# Tuning an antibody Fv against Transmembrane protein 145

One lysine stands out on the target, a bacterial sequence listed as Transmembrane protein 145, possibly a single domain of it. Both chains of the starting antibody Fv meet at this helical residue, packing against it, hydrogen bonding to it and pairing with its charge.

Target sequence: MASEQILTNNIDDALERLLAPVAEVERLKRKEYLTPEEVELVYGLKPKTLANKRMKAQGPEYIKDGERILYKQQAVKKYLEAKTVRTRP

Starting binder: VH: EVQLVESGGGVVQPGRSLRLSCAASEFTVGSNNMHWVRQAPGKGLEWVALIVKGSGNKYYADSVKGRFTISRDNSKNTLYLQMNSLRAEDTAVYYCARASSVFGNGNPVMDVWGQGTTVTVSS VL: EIVMTQSPAFMSATPGDKVNISCKASQDVDDSVNWYQQKPGEAAIFIIQENIFRNPGISPRFSGSGYGTDFTLTINNIESEDAAYYFCLQDDGLMDTFGGGTKVEIK

Numbering runs sequentially along each chain, so the lysine is target K56. All structures and binding effects here are computed, and none is measured. Each candidate adds substitutions to the running best and is compared with it.

## Heavy-chain L50M and V52L, light-chain F53L

Heavy-chain L50 packs on target K56, heavy-chain V52 on K56 and A57, and light-chain F53 on target K83. In the model, substituting all three seems to disfavor complex formation.

M50 only grazes K56 and L52 loses A57, while L53 lies against target K83 and T87. Heavy-chain N33, K53 and N57 also lose their contacts, suggesting that the larger side chains unsettle the heavy chain's fit.

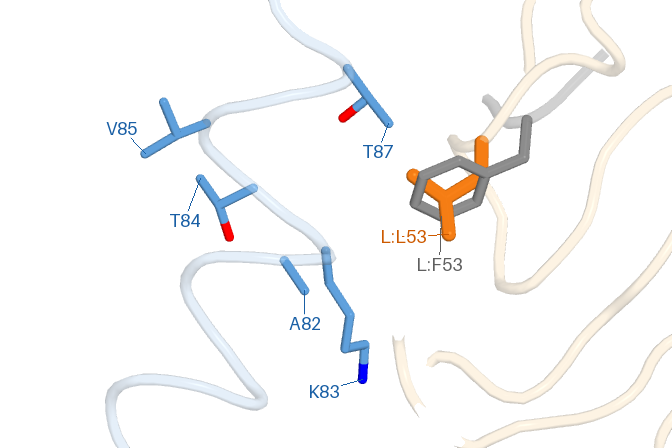
Light-chain F53L near target K83 and T87, with the old side chain gray, the new one orange and target residues blue. In every panel, a dashed line is a polar contact in that particular model; only those that persist from model to model count as bonds in the text.

## Heavy-chain N107D, light-chain D92H

Heavy-chain N107 hydrogen bonds to target K53 and Y79, and the backbone of light-chain D92 to target N52. Following the two substitutions, the complex shows improved predicted binding, and both are carried forward.

D107 forms a salt bridge with target K53, bonds to the target G59 backbone, and both bonds to and packs on Y79. H92 only brushes target T49 and N52. The likelier contributor is aspartate, which keeps asparagine's shape while adding a charge that complements lysine.

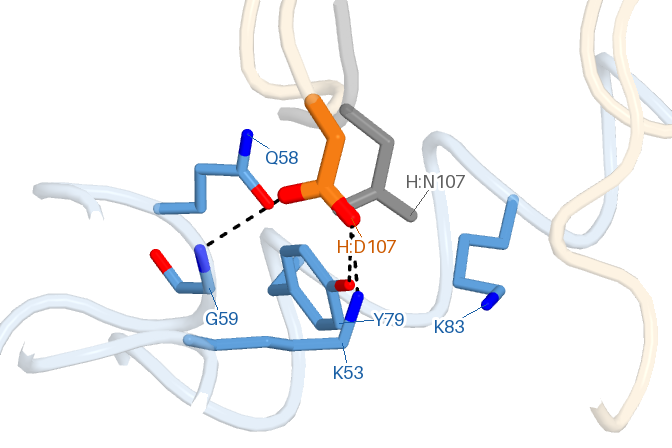
Heavy-chain N107D with target K53, G59 and Y79.

## Light-chain F53I and G93E

Light-chain F53 now only grazes target A82, and the G93 backbone bonds to target K56. Per the model, binding moves neither appreciably up nor down, so the running best stays.

I53 remains peripheral and E93 keeps the backbone bond, which needs no particular side chain. Light-chain D91 loses its bond to K56 at little apparent net cost.

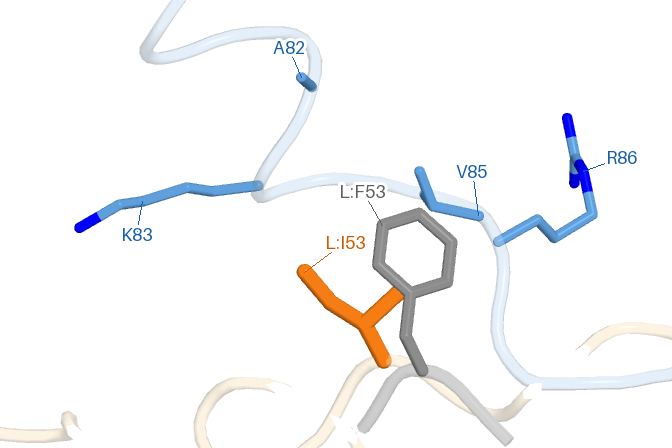
Light-chain F53I near target A82 and K83.

## Heavy-chain P108G, light-chain G93Q

Heavy-chain P108 rests on target Q58, while light-chain G93 bonds to K56 through its backbone. In this variant, the binder's predicted hold is essentially unchanged, and neither substitution is kept.

Q93 preserves the bond. G108 scarcely reaches Q58, so the proline's packing may be worth little.

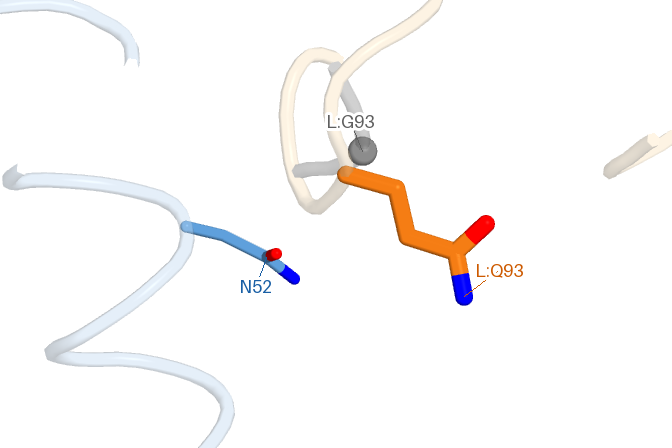
Light-chain G93Q near target N52.

## Heavy-chain N105T and D107S, light-chain F53L

Heavy-chain N105 skims target K78, Y79 and A82, and light-chain F53 skims A82. Heavy-chain D107 engages target K53, G59 and Y79. By computation, this candidate appears to compromise binding.

T105 stays marginal and L53 packs on target R86. Short, neutral S107 retains only a hydrogen bond to K53, so losing the aspartate's network is the probable cause.

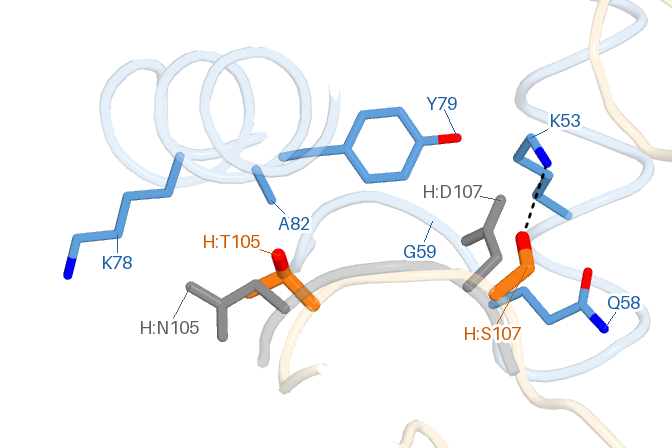
Heavy-chain D107S and N105T with target K53, Y79 and A82.

## Heavy-chain N105E and D107Q, light-chain L94Y

Beside the lightly engaged heavy-chain N105, D107 pairs with target K53. Light-chain L94 packs on target N52, M55 and K56. With all three replaced, predicted affinity decreases sharply.

No reliable bound arrangement emerges, so there are no contacts to interpret. Glutamine removes a useful charge and tyrosine may crowd the leucine's site, but the effects cannot be separated.

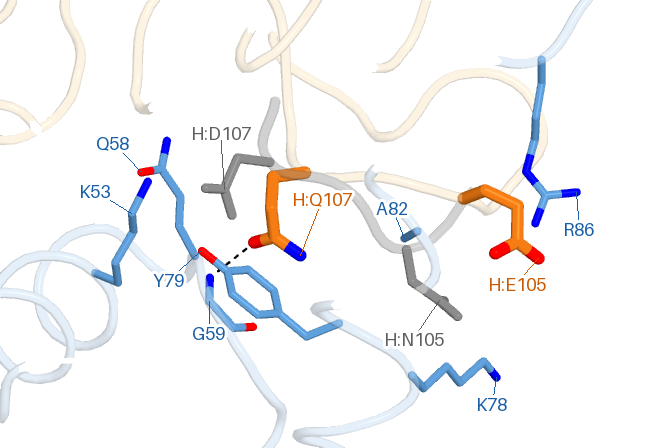
Heavy-chain D107Q and N105E with target K53, K78 and Y79.

## Heavy-chain L50E and D107V, light-chain L94V

Heavy-chain L50 and light-chain L94 both lie against target K56, and heavy-chain D107 bridges to target K53. Relative to the running best, the modelled substitutions seem to strongly disfavor complex formation.

The binder's placement is uncertain. Valine cannot reproduce the polar bonds of D107, and the other two changes may weaken the nonpolar lining around K56.

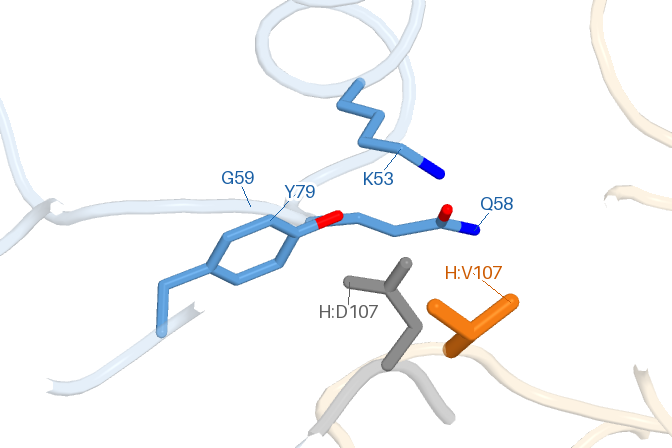
Heavy-chain D107V with target K53, G59 and Y79.

## Heavy-chain L50M, light-chain D96F

Heavy-chain L50 packs on target K56, whose charge is met by light-chain D96. Following these substitutions, the modelled complex shows impaired binding.

M50 and F96 both pack on the lysine, but the salt bridge is gone. Packing suits lysine's hydrocarbon stem, yet probably cannot compensate for leaving its charged tip unpaired.

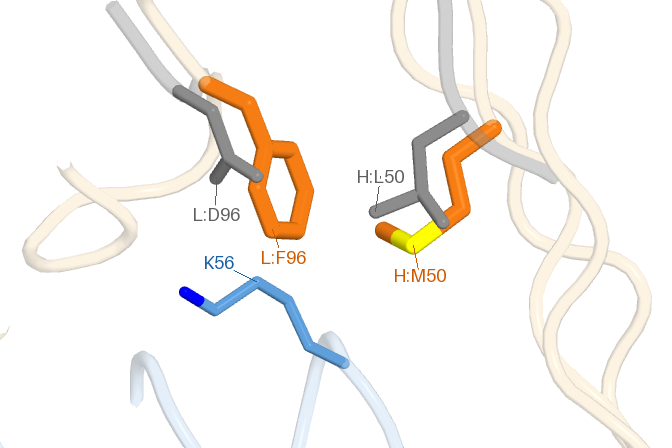
Heavy-chain L50M and light-chain D96F with target K56.

## Heavy-chain N33K, light-chain D96H

Heavy-chain N33 bonds to the backbone of target K56, and light-chain D96 pairs with its side chain. Per the model, binding after these substitutions moves steeply downward.

The complex has no dependable geometry. Adding a positive charge near K56 while removing its acidic partner plausibly makes the pocket repulsive.

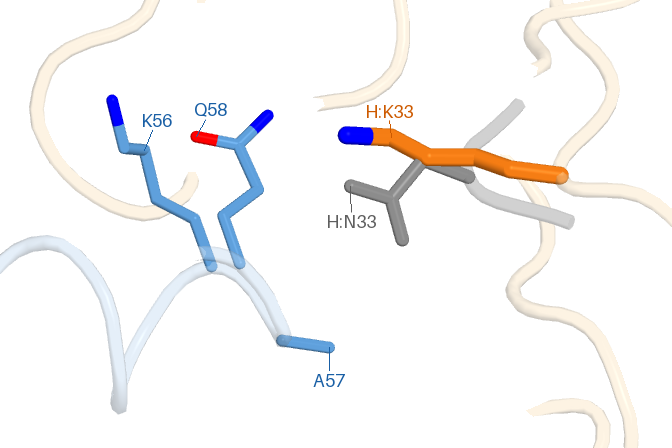
Heavy-chain N33K with target K56, A57 and Q58.

## Heavy-chain N57I, light-chain D96E

Heavy-chain N57 bonds to the target M55 backbone, and light-chain D96 forms the K56 salt bridge. In this variant, the computed hold on the target is about the same, and the running best stands.

E96 keeps the bridge, suggesting that charge matters more than length here. I57 only grazes M55, but heavy-chain Y59 takes over the bond to its backbone.

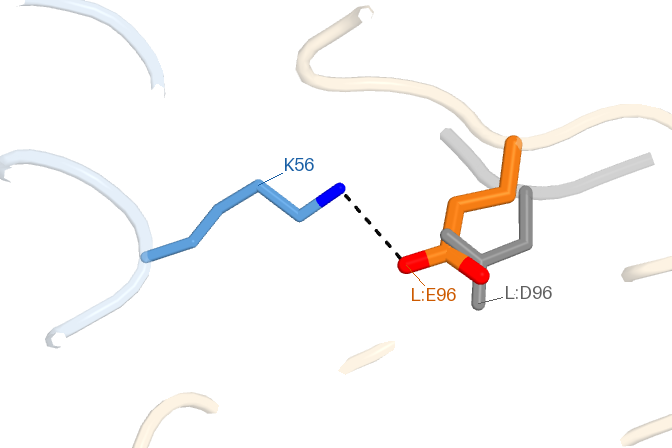
Light-chain D96E with target K56.

## Light-chain D30E and D91G

Light-chain D30 forms a salt bridge with target K46, and the D91 backbone bonds to target K56. In the calculations, the pair appears to boost binding, and both join the running best.

E30 gives up the K46 bridge to hydrogen bond with and pack on target T49, while G91 keeps the backbone bond. Glutamate's reach may fit better, or glycine may relieve crowding among nearby acids. The contacts do not settle which.

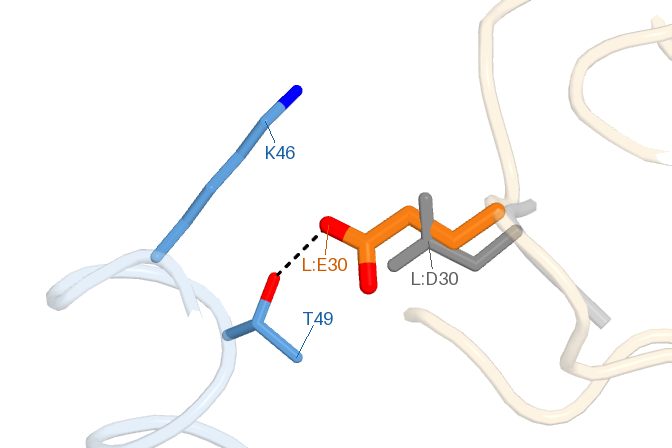
Light-chain D30E with target K46 and T49.

## Heavy-chain N33L and Y59R, light-chain L94I

Heavy-chain N33 bonds to the target K56 backbone, heavy-chain Y59 brushes M55 and K56, and light-chain L94 packs on both and on target N52. Predicted affinity for this candidate decreases greatly.

No trustworthy complex is obtained. Leucine cannot make the asparagine's bond, arginine brings positive charge near K56, and isoleucine reshapes the packing. Any of these could contribute.

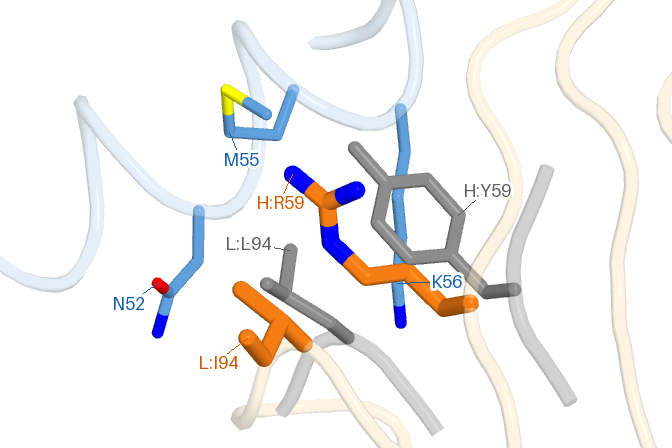
Light-chain L94I and heavy-chain Y59R with target N52, M55 and K56.

## Heavy-chain K53R, light-chain G91P and L94F

Heavy-chain K53 packs on target A57, while light-chain G91 bonds to target K56 and L94 packs against it. Together, the substitutions seem to disfavor formation of the modelled complex.

R53 adds a bond to the A57 backbone, and P91 keeps its backbone bond. F94 packs on target N52 and M55 but no longer on K56. That loss may explain the decline, as may proline's rigidity.

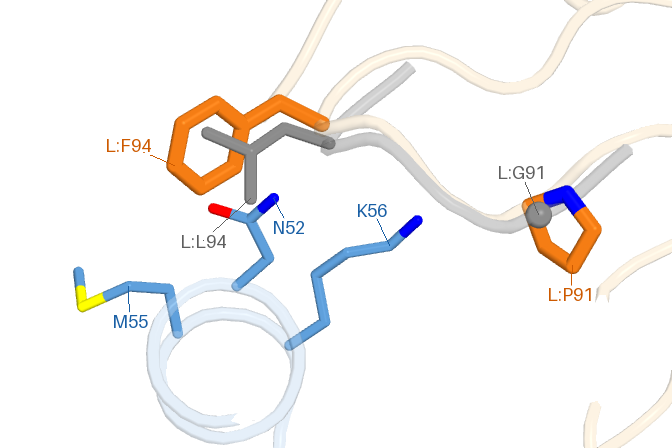
Light-chain L94F and G91P with target N52, M55 and K56.

## Light-chain E30Q and D31I

Light-chain E30 bonds to and packs on target T49, and D31 forms a salt bridge with target K83. Following these substitutions, the complex shows severely impaired predicted binding.

Q30 merely brushes target G44, K46 and T49. I31 and light-chain I52 pack on K83, but the bridge is lost. Removing two negative charges from a lysine-rich interface is the likely reason.

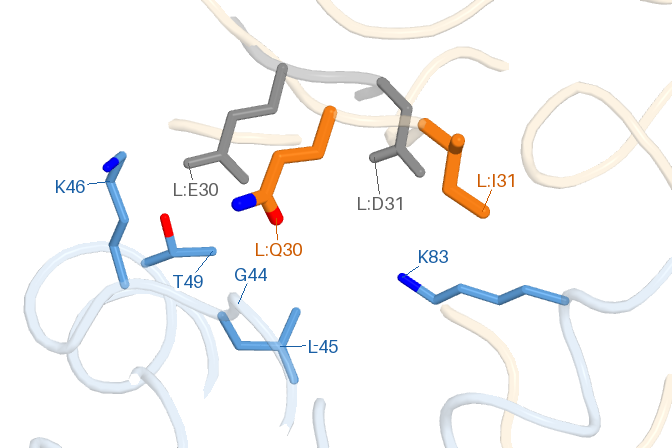
Light-chain E30Q and D31I with target K46, T49 and K83.

## Heavy-chain V52I, light-chain E30L and G91R

Heavy-chain V52 packs on target K56 and A57. Light-chain E30 bonds to target T49, and G91 to K56. Per the model, binding after these substitutions moves far downward.

The bound position is unresolved. Losing an acid and adding arginine near K56 probably both work against this basic surface, and the isoleucine's share is unknown.

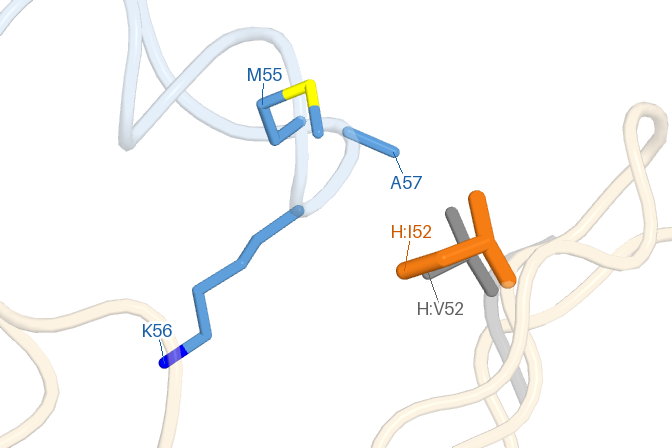
Heavy-chain V52I with target M55, K56 and A57.

## Heavy-chain N57Q and Y59F, light-chain G93S

Heavy-chain N57 bonds to the target M55 backbone, Y59 grazes M55 and K56, and light-chain G93 bonds to K56. The variant's predicted hold is practically unchanged, so it is set aside.

Q57 loses its bond while F59 gains packing on M55, perhaps an even trade. S93 preserves the backbone bond.

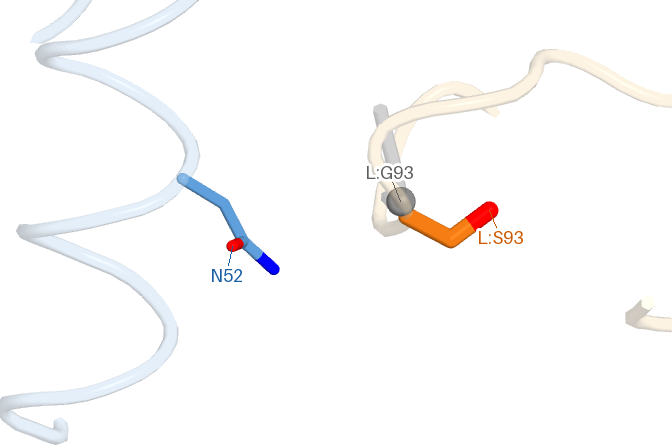
Light-chain G93S near target N52.

## Heavy-chain V102A, light-chain G91S

Heavy-chain V102 has no lasting target contact, and the light-chain G91 backbone bonds to target K56. Computationally, the pair appears to be neutral and is not kept.

A102 likewise makes no stable contact, and S91 retains the bond. A small side chain seems to fit at light-chain 91.

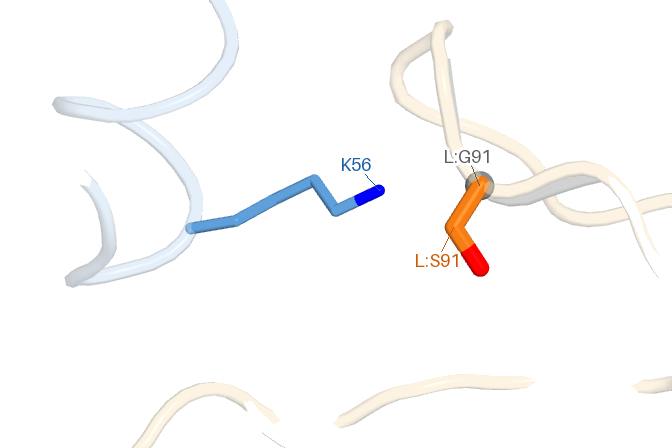
Light-chain G91S with target K56.

## Heavy-chain K53R, S101D and P108L

Heavy-chain K53 packs on target A57 and P108 on target Q58, while S101 has no consistent contact. Predicted affinity increases, and all three substitutions are carried forward.

R53 adds a bond to the A57 backbone. L108 keeps the Q58 packing and bonds to it through its backbone, plausibly using the amide hydrogen that proline lacks. Heavy-chain G106 gains a backbone bond with target G59, and D107 a second salt bridge, with target K83. D101 makes no steady contact but may help through its charge. No single substitution can be credited.

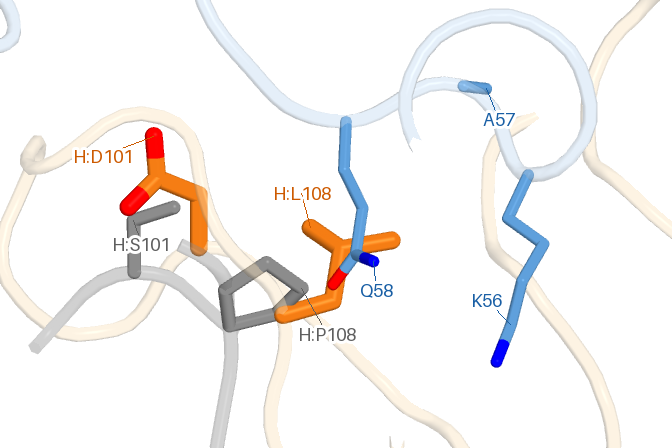
Heavy-chain P108L and S101D with target K56, A57 and Q58.

## The resulting design

The overall best carries heavy-chain K53R, S101D, N107D and P108L, and light-chain D30E, D91G and D92H. It is predicted to bind far better than the starting Fv, with a confidently modelled interface.

Final binder: VH: EVQLVESGGGVVQPGRSLRLSCAASEFTVGSNNMHWVRQAPGKGLEWVALIVRGSGNKYYADSVKGRFTISRDNSKNTLYLQMNSLRAEDTAVYYCARASDVFGNGDLVMDVWGQGTTVTVSS VL: EIVMTQSPAFMSATPGDKVNISCKASQDVEDSVNWYQQKPGEAAIFIIQENIFRNPGISPRFSGSGYGTDFTLTINNIESEDAAYYFCLQGHGLMDTFGGGTKVEIK

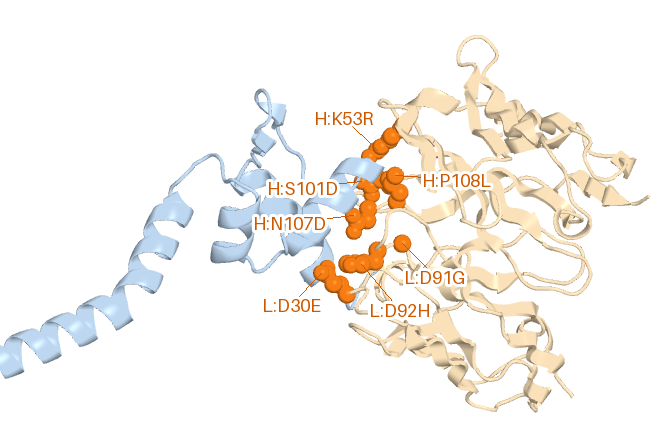
The whole final complex, with the target pale blue, the binder pale orange and side chains that differ from the start as orange spheres.

## What this target wants

The predictions favor acids facing the target's lysines. Target K56 takes aspartate or glutamate at light-chain 96, with compact nonpolar packing from heavy-chain L50 and V52 and light-chain L94, and a hydrogen bond from heavy-chain N33. Aspartate at heavy-chain 107 links target K53, G59, Y79 and K83. Light-chain D31 and E50 also pair with K83, D28 pairs with target K46, and E30 bonds to target T49.

The target's A57 to G59 loop offers hydrogen bonds, met by heavy-chain R53 and the backbones of G106 and L108. Light-chain 91 and 93 bond through their backbones: glycine or serine suits 91, and 93 also accepts glutamate or glutamine.

Although the substitutions come in groups, the predictions argue against neutralizing the interface acids, adding positive charge beside target K56, or replacing heavy-chain N33 and the nonpolar residues that enclose that lysine.